# Designing a nanobody against Legionella Lgt1

A tryptophan sits on a helix of the target, an Lgt1 glycosyltransferase domain-containing protein from Legionella, with leucines, tyrosines and acidic residues sharing the site. The structures and binding outcomes described here all come from computation, not experiment.

Target sequence: MTYNFNPHRHVKIWLSKDKDSFLNLENRVRLVKMRDDNPEDEITFIYDSSLLSARAQLELQTFCKQYGIIAKDVRTEIIPFCATDNQQTLIALYEDEIGNLDTGGNLAAASDILRWLKPVYDSGIYSDFDI

Starting nanobody: QVQLVESGGGLVQAGGSLRLSCTASGRTSDILFVAWFRQAPGKERDRVSAILWSGSSTWYHDSVKGRFTISRDNAKNTVYLQMNSLKPEDTAVYYCAALLVDADSIPEESMYWGQGTQVTVSS

The predicted pose of the binder on its target:
Amino acid sequence: MTYNFNPHRHVKIWLSKDKDSFLNLENRVRLVKMRDDNPEDEITFIYDSSLLSARAQLELQTFCKQYGIIAKDVRTEIIPFCATDNQQTLIALYEDEIGNLDTGGNLAAASDILRWLKPVYDSGIYSDFDI
Amino acid sequence: QVQLVESGGGLVQAGGSLRLSCTASGRTSDILFVAWFRQAPGKERDRVSAILWSGSSTWYHDSVKGRFTISRDNAKNTVYLQMNSLKPEDTAVYYCAALLVDADSIPEESMYWGQGTQVTVSS
Repeated sequence: MTYNFNPHRHVKIWLSKDKDSFLNLENRVRLVKMRDDNPEDEITFIYDSSLLSARAQLELQTFCKQYGIIAKDVRTEIIPFCATDNQQTLIALYEDEIGNLDTGGNLAAASDILRWLKPVYDSGIYSDFDI
Repeated sequence: QVQLVESGGGLVQAGGSLRLSCTASGRTSDILFVAWFRQAPGKERDRVSAILWSGSSTWYHDSVKGRFTISRDNAKNTVYLQMNSLKPEDTAVYYCAALLVDADSIPEESMYWGQGTQVTVSS
């Protein structure tokens, strides 16, 4: 199957260090601007619910609904659809990274693993928030 | 377009140790992870351990946890598998493999394999 490039489908990934905030204010502003500048485009926001309080998850869903952004939870929308041996190895490496945040785990490295999972890259073209 | 060369296999008595090396050449910047596999005669190939090429994340099959350690030296483009407390059931041909993804284009996964190195653990 050939991957089809579509410049009107976008993927953002954010793994939060703060369980009470799904995305910092600066990047919320950037995401709203992206929606405003691209009213016809599909925007998907990838997050991991295990890193968020129930309140932060509700705020995330409310924000995404308000701006027509598709929210995909790593736990329910990504991992269950990763069946190949290579995908399972990537998930194991991801879990190791987020499980060791106190001993050297790196959320940027964890995000880099996620972007190479097929359910993630099938959702659109990845770009980080500073673009 | 990555070549992988394993070394360090051999014959060792049970309880002994070996260190396997896997040196990569070619388009090594596209490597996402390196994994070690093993295959014993008459058995399926098993994934033993994996390490992220550009990070510290590792994975181990339950049968080797606490005995085997995977590590890397990216300056030498080399991944190591330190195998301690070896058992006869660890006897197999060990292969390293690299998963590559193309960072500049359409995501495509490609797995590149070494030729393998024999590890024999005598009782």

Numbering runs sequentially along each chain and follows no antibody scheme. Each candidate carries mutations in the binder and is compared with the reference, the best design so far, beginning with the starting nanobody.

## 1. Positions 103 and 106

In CDR3, Ala103 has no steady contact, while Ile106 rests against the target's Tyr3. Does mutating alanine 103 to glycine and isoleucine 106 to threonine hurt or help binding?

Prediction: It hurts. Gly103 makes no lasting contact, and Thr106 meets the target's Tyr121 instead of Tyr3. A smaller, more polar side chain may suit these rings less well, or glycine may loosen the loop.

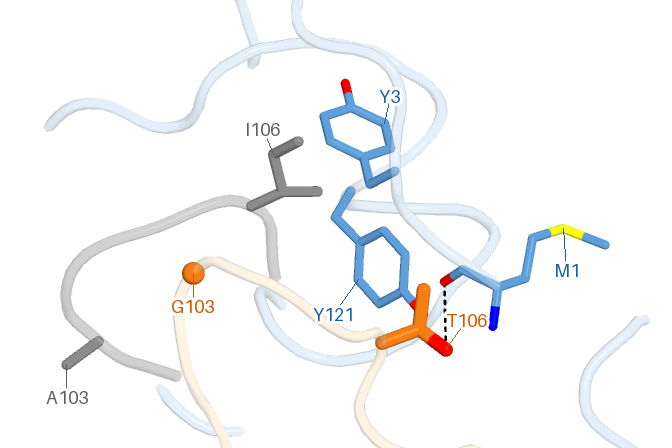
Isoleucine 106 to threonine and alanine 103 to glycine near the target's Met1, Tyr3 and Tyr121, with the old binder overlaid on the new pose (old side chains gray, new orange, target blue). The close-ups each come from a single predicted structure, whose polar contacts are dashed; the discussion ignores those that don't recur across predictions.

## 2. Positions 57 and 102

Ser57 in CDR2 touches the target's Leu93 and hydrogen-bonds to its backbone and to Glu97. Asp102 in CDR3 grazes the target's Trp116. Does mutating serine 57 to alanine and aspartate 102 to threonine improve complementarity?

Prediction: Yes, binding improves, and this becomes the reference. Ala57 lies against the target's Glu97, and Thr102 has no steady partner. The binder's Arg47 gains a salt bridge to the target's Asp85, and its Met111 meets the target's Asn86. These gains may outweigh the lost hydrogen bonds, though neither mutation can be credited alone.

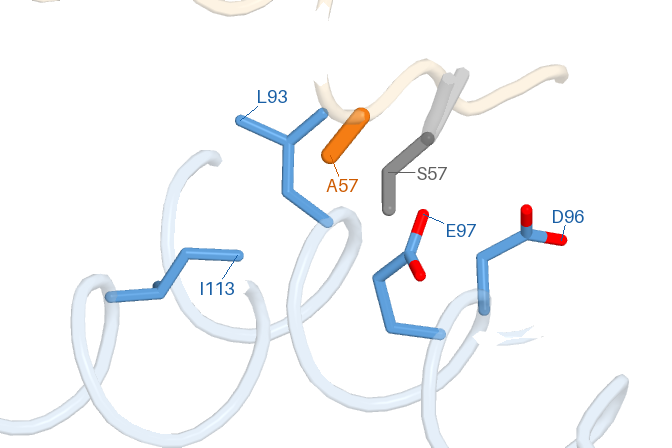
Serine 57 to alanine, with the target's Leu93, Asp96, Glu97 and Ile113.

## 3. Positions 33 and 107

Phe33 in CDR1 contacts the target's Thr89 and Leu90, and Pro107 in CDR3 nestles against its Trp116 and Tyr121. In what direction, if any, would phenylalanine 33 to tryptophan and proline 107 to serine move binding?

Prediction: Sharply downward. Trp33 additionally reaches the target's Asn86 and Leu93, but Ser107 loses both aromatic partners. The backbone hydrogen bond from the binder's Glu109 to the target's Asn86 also disappears. Proline may both cover the rings and shape the loop.

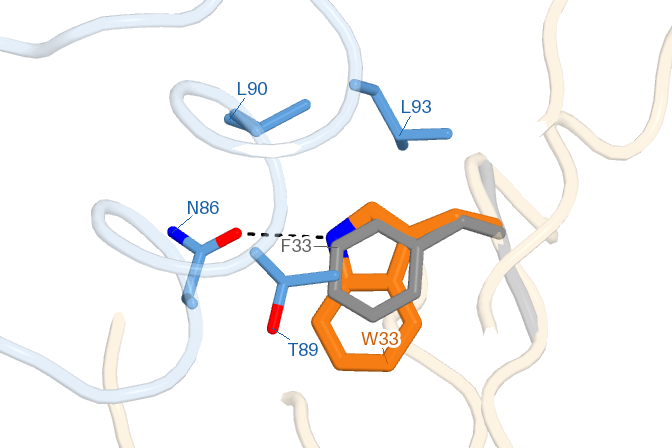
Phenylalanine 33 to tryptophan, with the target's Asn86, Thr89, Leu90 and Leu93.

## 4. Positions 107 and 110

Pro107 contacts the target's Trp116 and Tyr121, and Ser110, also in CDR3, brushes its Asn86. Do proline 107 to tryptophan and serine 110 to asparagine hurt or help?

Prediction: They hurt binding. Trp107 keeps only Tyr121, and Asn110 has no stable contact. The binder's Ile106 loses the target's Tyr121, and its Glu109 again loses the backbone bond. A large ring apparently cannot reproduce proline's compact fit.

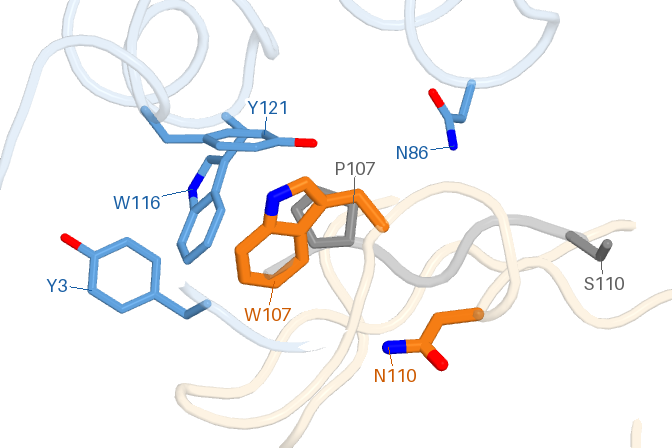
Proline 107 to tryptophan and serine 110 to asparagine, with the target's Tyr3, Asn86, Trp116 and Tyr121.

## 5. Positions 32 and 105

Leu32 in CDR1 touches the target's Leu90 and Trp116, and Ser105 in CDR3 also meets that tryptophan. Do leucine 32 to phenylalanine and serine 105 to glycine improve the fit?

Prediction: No, binding worsens greatly. The binder cannot be placed reliably, so contacts offer no explanation. Crowding by phenylalanine and added flexibility from glycine are both possible.

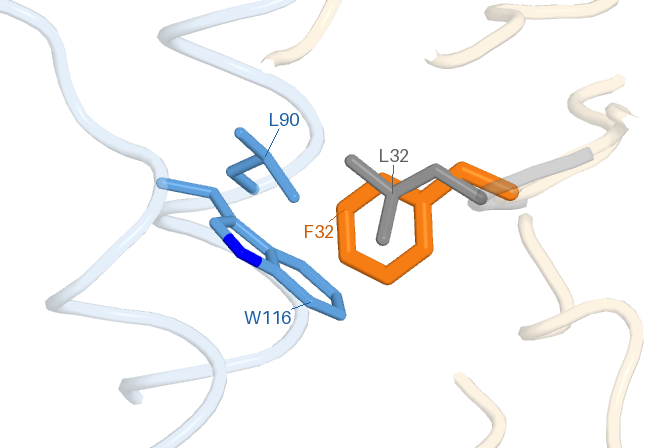
Leucine 32 to phenylalanine, with the target's Leu90 and Trp116.

## 6. Positions 32 and 105

Starting from the same contacts, which way would leucine 32 to serine and serine 105 to asparagine move binding?

Prediction: It stays about level, so the reference stands. Ser32 keeps the target's Trp116 but loses Leu90, while Asn105 touches and hydrogen-bonds to Trp116. The binder's Arg47 loses its hydrogen bond to the target's Thr89, and nearby packing rearranges. Gains and losses may cancel.

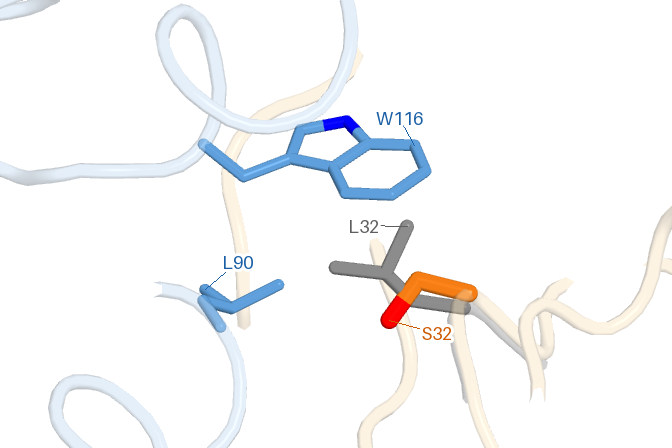
Leucine 32 to serine, with the target's Leu90 and Trp116.

## 7. Positions 33 and 107

Phe33 lies against the target's Thr89 and Leu90, and Pro107 against its Trp116 and Tyr121. Would phenylalanine 33 to histidine and proline 107 to alanine hurt or help?

Prediction: They hurt binding badly. His33 keeps its partners and adds the target's Leu93, but Ala107 holds neither ring. The binder's Ile106 trades the target's Tyr3 for Trp116, and its Glu109 bond is lost again. Removing proline is the likely common cause, although it is never tested alone.

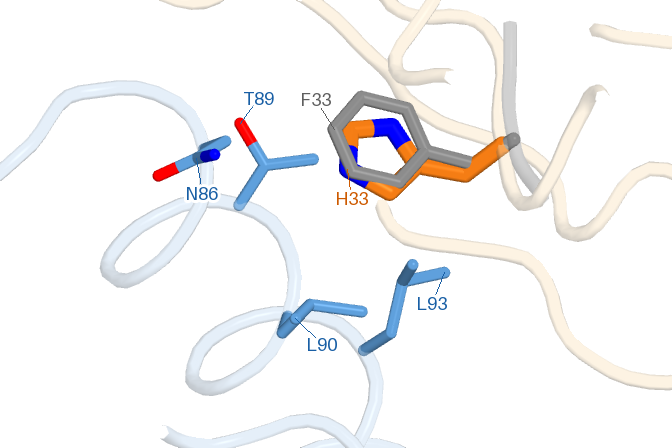
Phenylalanine 33 to histidine, with the target's Asn86, Thr89, Leu90 and Leu93.

## 8. Positions 51 and 56

In CDR2, Ile51 skims the target's Leu93, and Ser56 its Glu97 and Ala109. Do isoleucine 51 to phenylalanine and serine 56 to valine improve complementarity?

Prediction: No, binding is essentially unchanged, and neither is kept. Phe51 still only skims that leucine, and Val56 finds no steady partner. Added hydrophobic bulk presumably offers little unless it reaches the target.

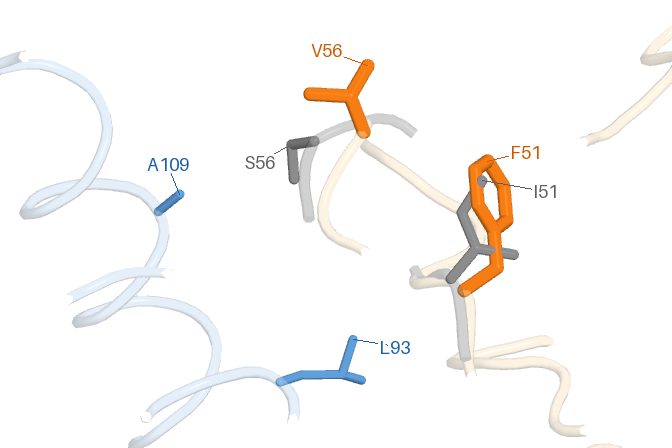
Isoleucine 51 to phenylalanine and serine 56 to valine, with the target's Leu93 and Ala109.

## 9. Positions 33 and 56

Phe33 contacts the target's Thr89 and Leu90, while Ser56 lightly touches its Glu97 and Ala109. Where would phenylalanine 33 to tyrosine and serine 56 to arginine take binding?

Prediction: Upward, making this the reference. Tyr33 keeps those contacts, adds the target's Leu93 and hydrogen-bonds to the backbone of its Asn86. Arg56 settles against the target's Ala109. Tyrosine plausibly suits a helix face with both nonpolar and polar groups, though arginine may contribute too.

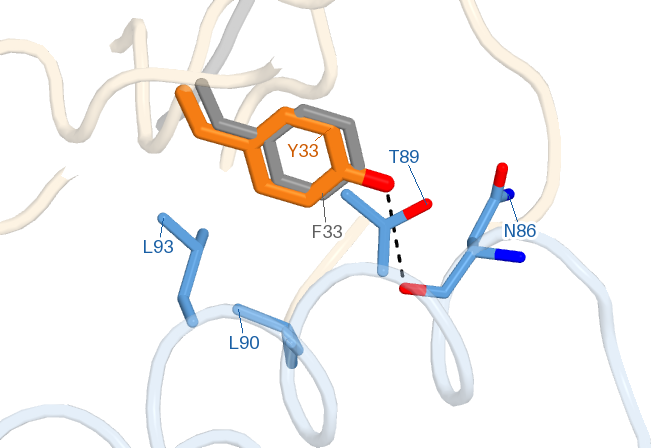
Phenylalanine 33 to tyrosine, with the target's Asn86, Thr89, Leu90 and Leu93.

## 10. Positions 32 and 103

Leu32 touches the target's Leu90 and Trp116, and Ala103 has no regular partner. Do leucine 32 to isoleucine and alanine 103 to proline hurt or help?

Prediction: They hurt binding. Ile32 retains only Trp116, and Pro103 grazes the target's Met1 and Thr2. The pose shifts, and the binder's Tyr33 leaves the backbone of the target's Asn86 for its side chain, which the binder's Arg47 also hydrogen-bonds to. These contacts do not clearly explain the decline.

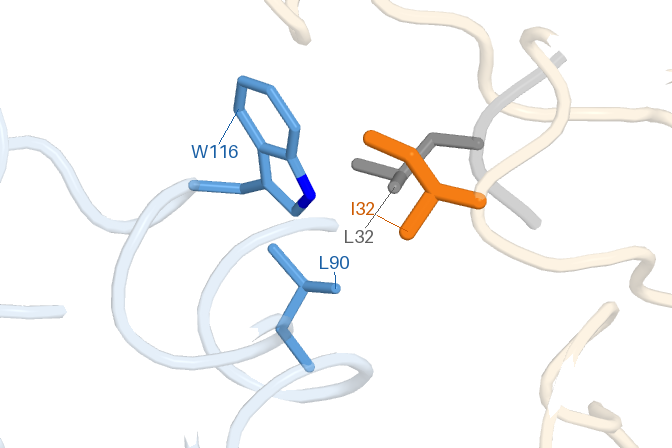
Leucine 32 to isoleucine, with the target's Leu90 and Trp116.

## 11. Positions 104 and 111

In CDR3, Asp104 brushes the target's Tyr3, and Met111 rests on its Asn86. Do aspartate 104 to glutamate and methionine 111 to alanine improve the fit?

Prediction: No, binding hardly changes, and the reference stays. Glu104 and Ala111 touch those same partners only lightly, while the binder's Tyr33 gains a hydrogen bond to the target's Asn86. That bond may offset the lost methionine contact.

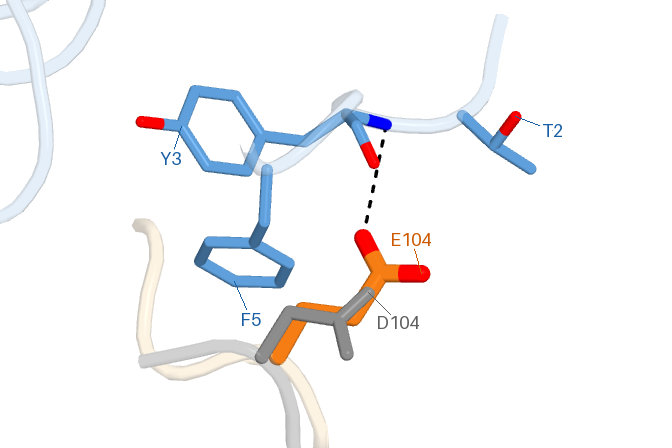
Aspartate 104 to glutamate, with the target's Thr2, Tyr3 and Phe5.

## 12. Positions 110 and 111

Ser110 grazes the target's Asn86, and Met111 meets it more fully. In what direction would serine 110 to asparagine and methionine 111 to alanine move binding?

Prediction: In neither direction to speak of, so both are dropped. The new residues just brush that asparagine, and the binder's Tyr33 again gains a hydrogen bond to it. Methionine appears dispensable here.

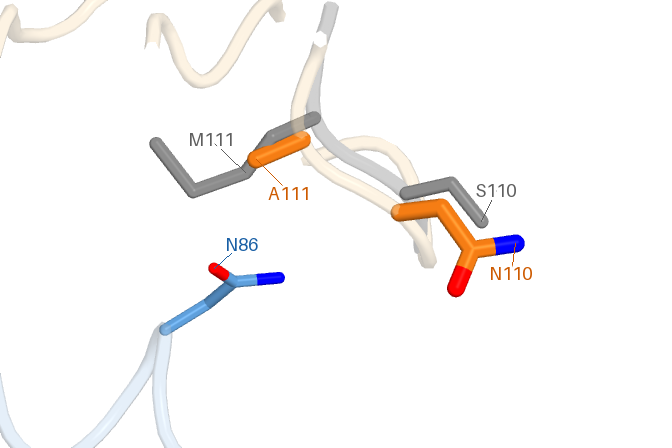
Methionine 111 to alanine and serine 110 to asparagine, with the target's Asn86.

## 13. Positions 32 and 108

Leu32 contacts the target's Leu90 and Trp116, and Glu108 in CDR3 skims its Asn86. Do leucine 32 to isoleucine and glutamate 108 to aspartate hurt or help?

Prediction: They help binding, and this becomes the reference. Ile32 keeps only Trp116, and Asp108 has no steady contact. The binder's Tyr33 and Arg47 both hydrogen-bond to the target's Asn86. Candidate 10 shows the same rearrangement yet fares worse, suggesting that Pro103 is costly there, Asp108 is useful here, or both.

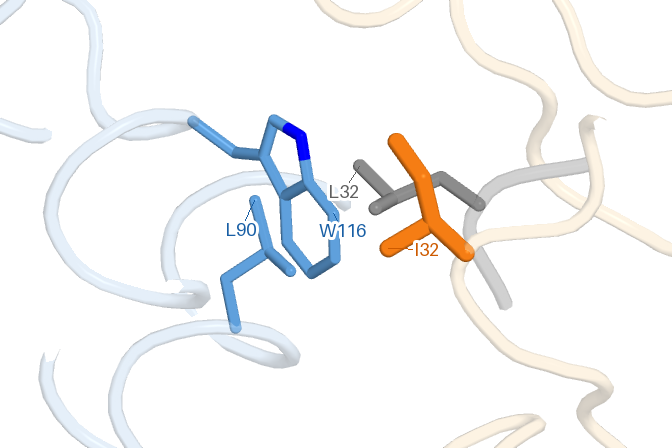
Leucine 32 to isoleucine, with the target's Leu90 and Trp116.

## 14. Positions 33 and 57

Tyr33 hydrogen-bonds to the target's Asn86 and covers its Thr89, Leu90 and Leu93. Ala57 touches the target's Leu93, Asp96 and Glu97. Do tyrosine 33 to phenylalanine and alanine 57 to serine improve complementarity?

Prediction: No, binding worsens. Phe33 keeps the packing, but both it and the binder's Arg47 lack the bond to Asn86. Ser57 hydrogen-bonds to the target's Glu97, while the binder's Thr58 loses its backbone bond to the target's Asp96. A new salt bridge from the binder's Arg45 to the target's Asp85 apparently cannot compensate.

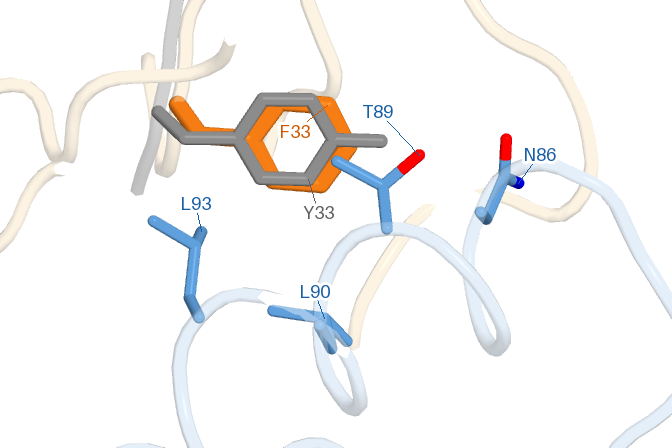
Tyrosine 33 to phenylalanine, with the target's Asn86, Thr89, Leu90 and Leu93.

## 15. Positions 32 and 33

Ile32 touches the target's Trp116, and Tyr33 spans its Asn86, Thr89, Leu90 and Leu93. Which way would isoleucine 32 to leucine and tyrosine 33 to phenylalanine move binding?

Prediction: Downward. The pose shifts, and Leu32 regains the target's Leu90, but Phe33 loses Leu93 and the hydrogen bond. The binder's Arg47 exchanges its bond to the target's Asn86 for a salt bridge to Asp85. Both candidates that remove the tyrosine decline, which suggests its hydroxyl matters.

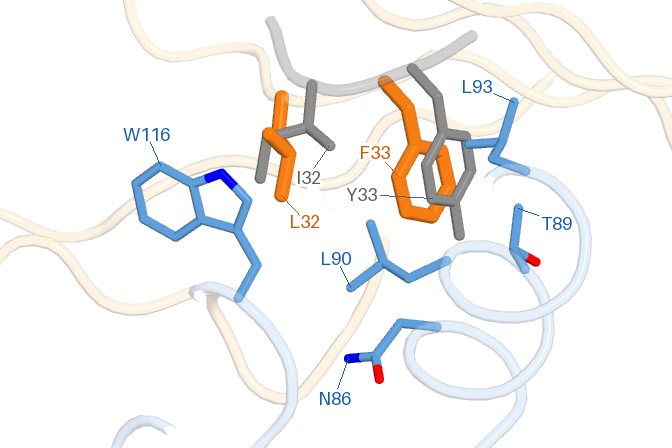
Tyrosine 33 to phenylalanine and isoleucine 32 to leucine, with the target's Asn86, Thr89, Leu90, Leu93 and Trp116.

## What this target wants

Candidate 13 is the best design, with a confidently modelled interface and much better predicted binding than the start. It carries Ile32, Tyr33, Arg56, Ala57, Thr102 and Asp108.

Final nanobody: QVQLVESGGGLVQAGGSLRLSCTASGRTSDIIYVAWFRQAPGKERDRVSAILWSGRATWYHDSVKGRFTISRDNAKNTVYLQMNSLKPEDTAVYYCAALLVTADSIPDESMYWGQGTQVTVSS

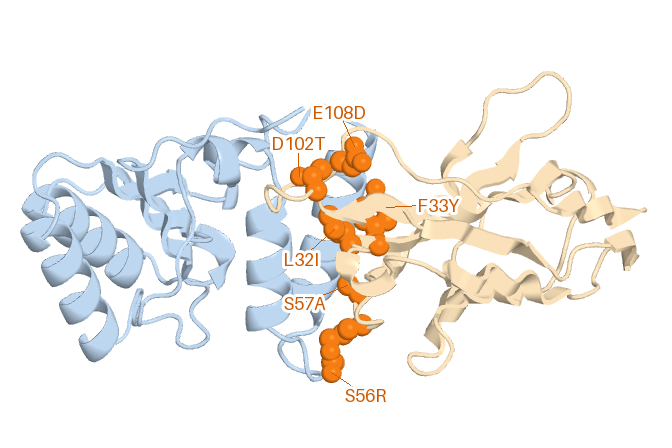
The final complex, with the target pale blue, the binder pale orange and side chains that differ from the start as orange spheres.

Along the target's helix from Asp85 to Glu97, the predictions favor tyrosine at binder position 33, its ring against Thr89, Leu90 and Leu93 and its hydroxyl available to Asn86. The binder's framework Arg47 adds hydrogen bonds to the target's Asn86 and Thr89. Farther along, they favor a small alanine at binder position 57, beside the backbone bond from the binder's Thr58 to the target's Asp96. A long arginine at binder position 56 reaches the backbone of the target's Gly104.

Around the target's Trp116, Tyr121 and Tyr3, the predictions favor compact nonpolar side chains on the binder: Ile32, Ile106 and especially Pro107. Binder positions 51, 104, 110 and 111 appear to tolerate the substitutions tried.

Because mutations come in pairs, individual blame remains an inference. Even so, the predictions argue against replacing the binder's Pro107, removing the hydroxyl of its Tyr33, putting glycine or proline at position 103, or combining phenylalanine at 32 with glycine at 105.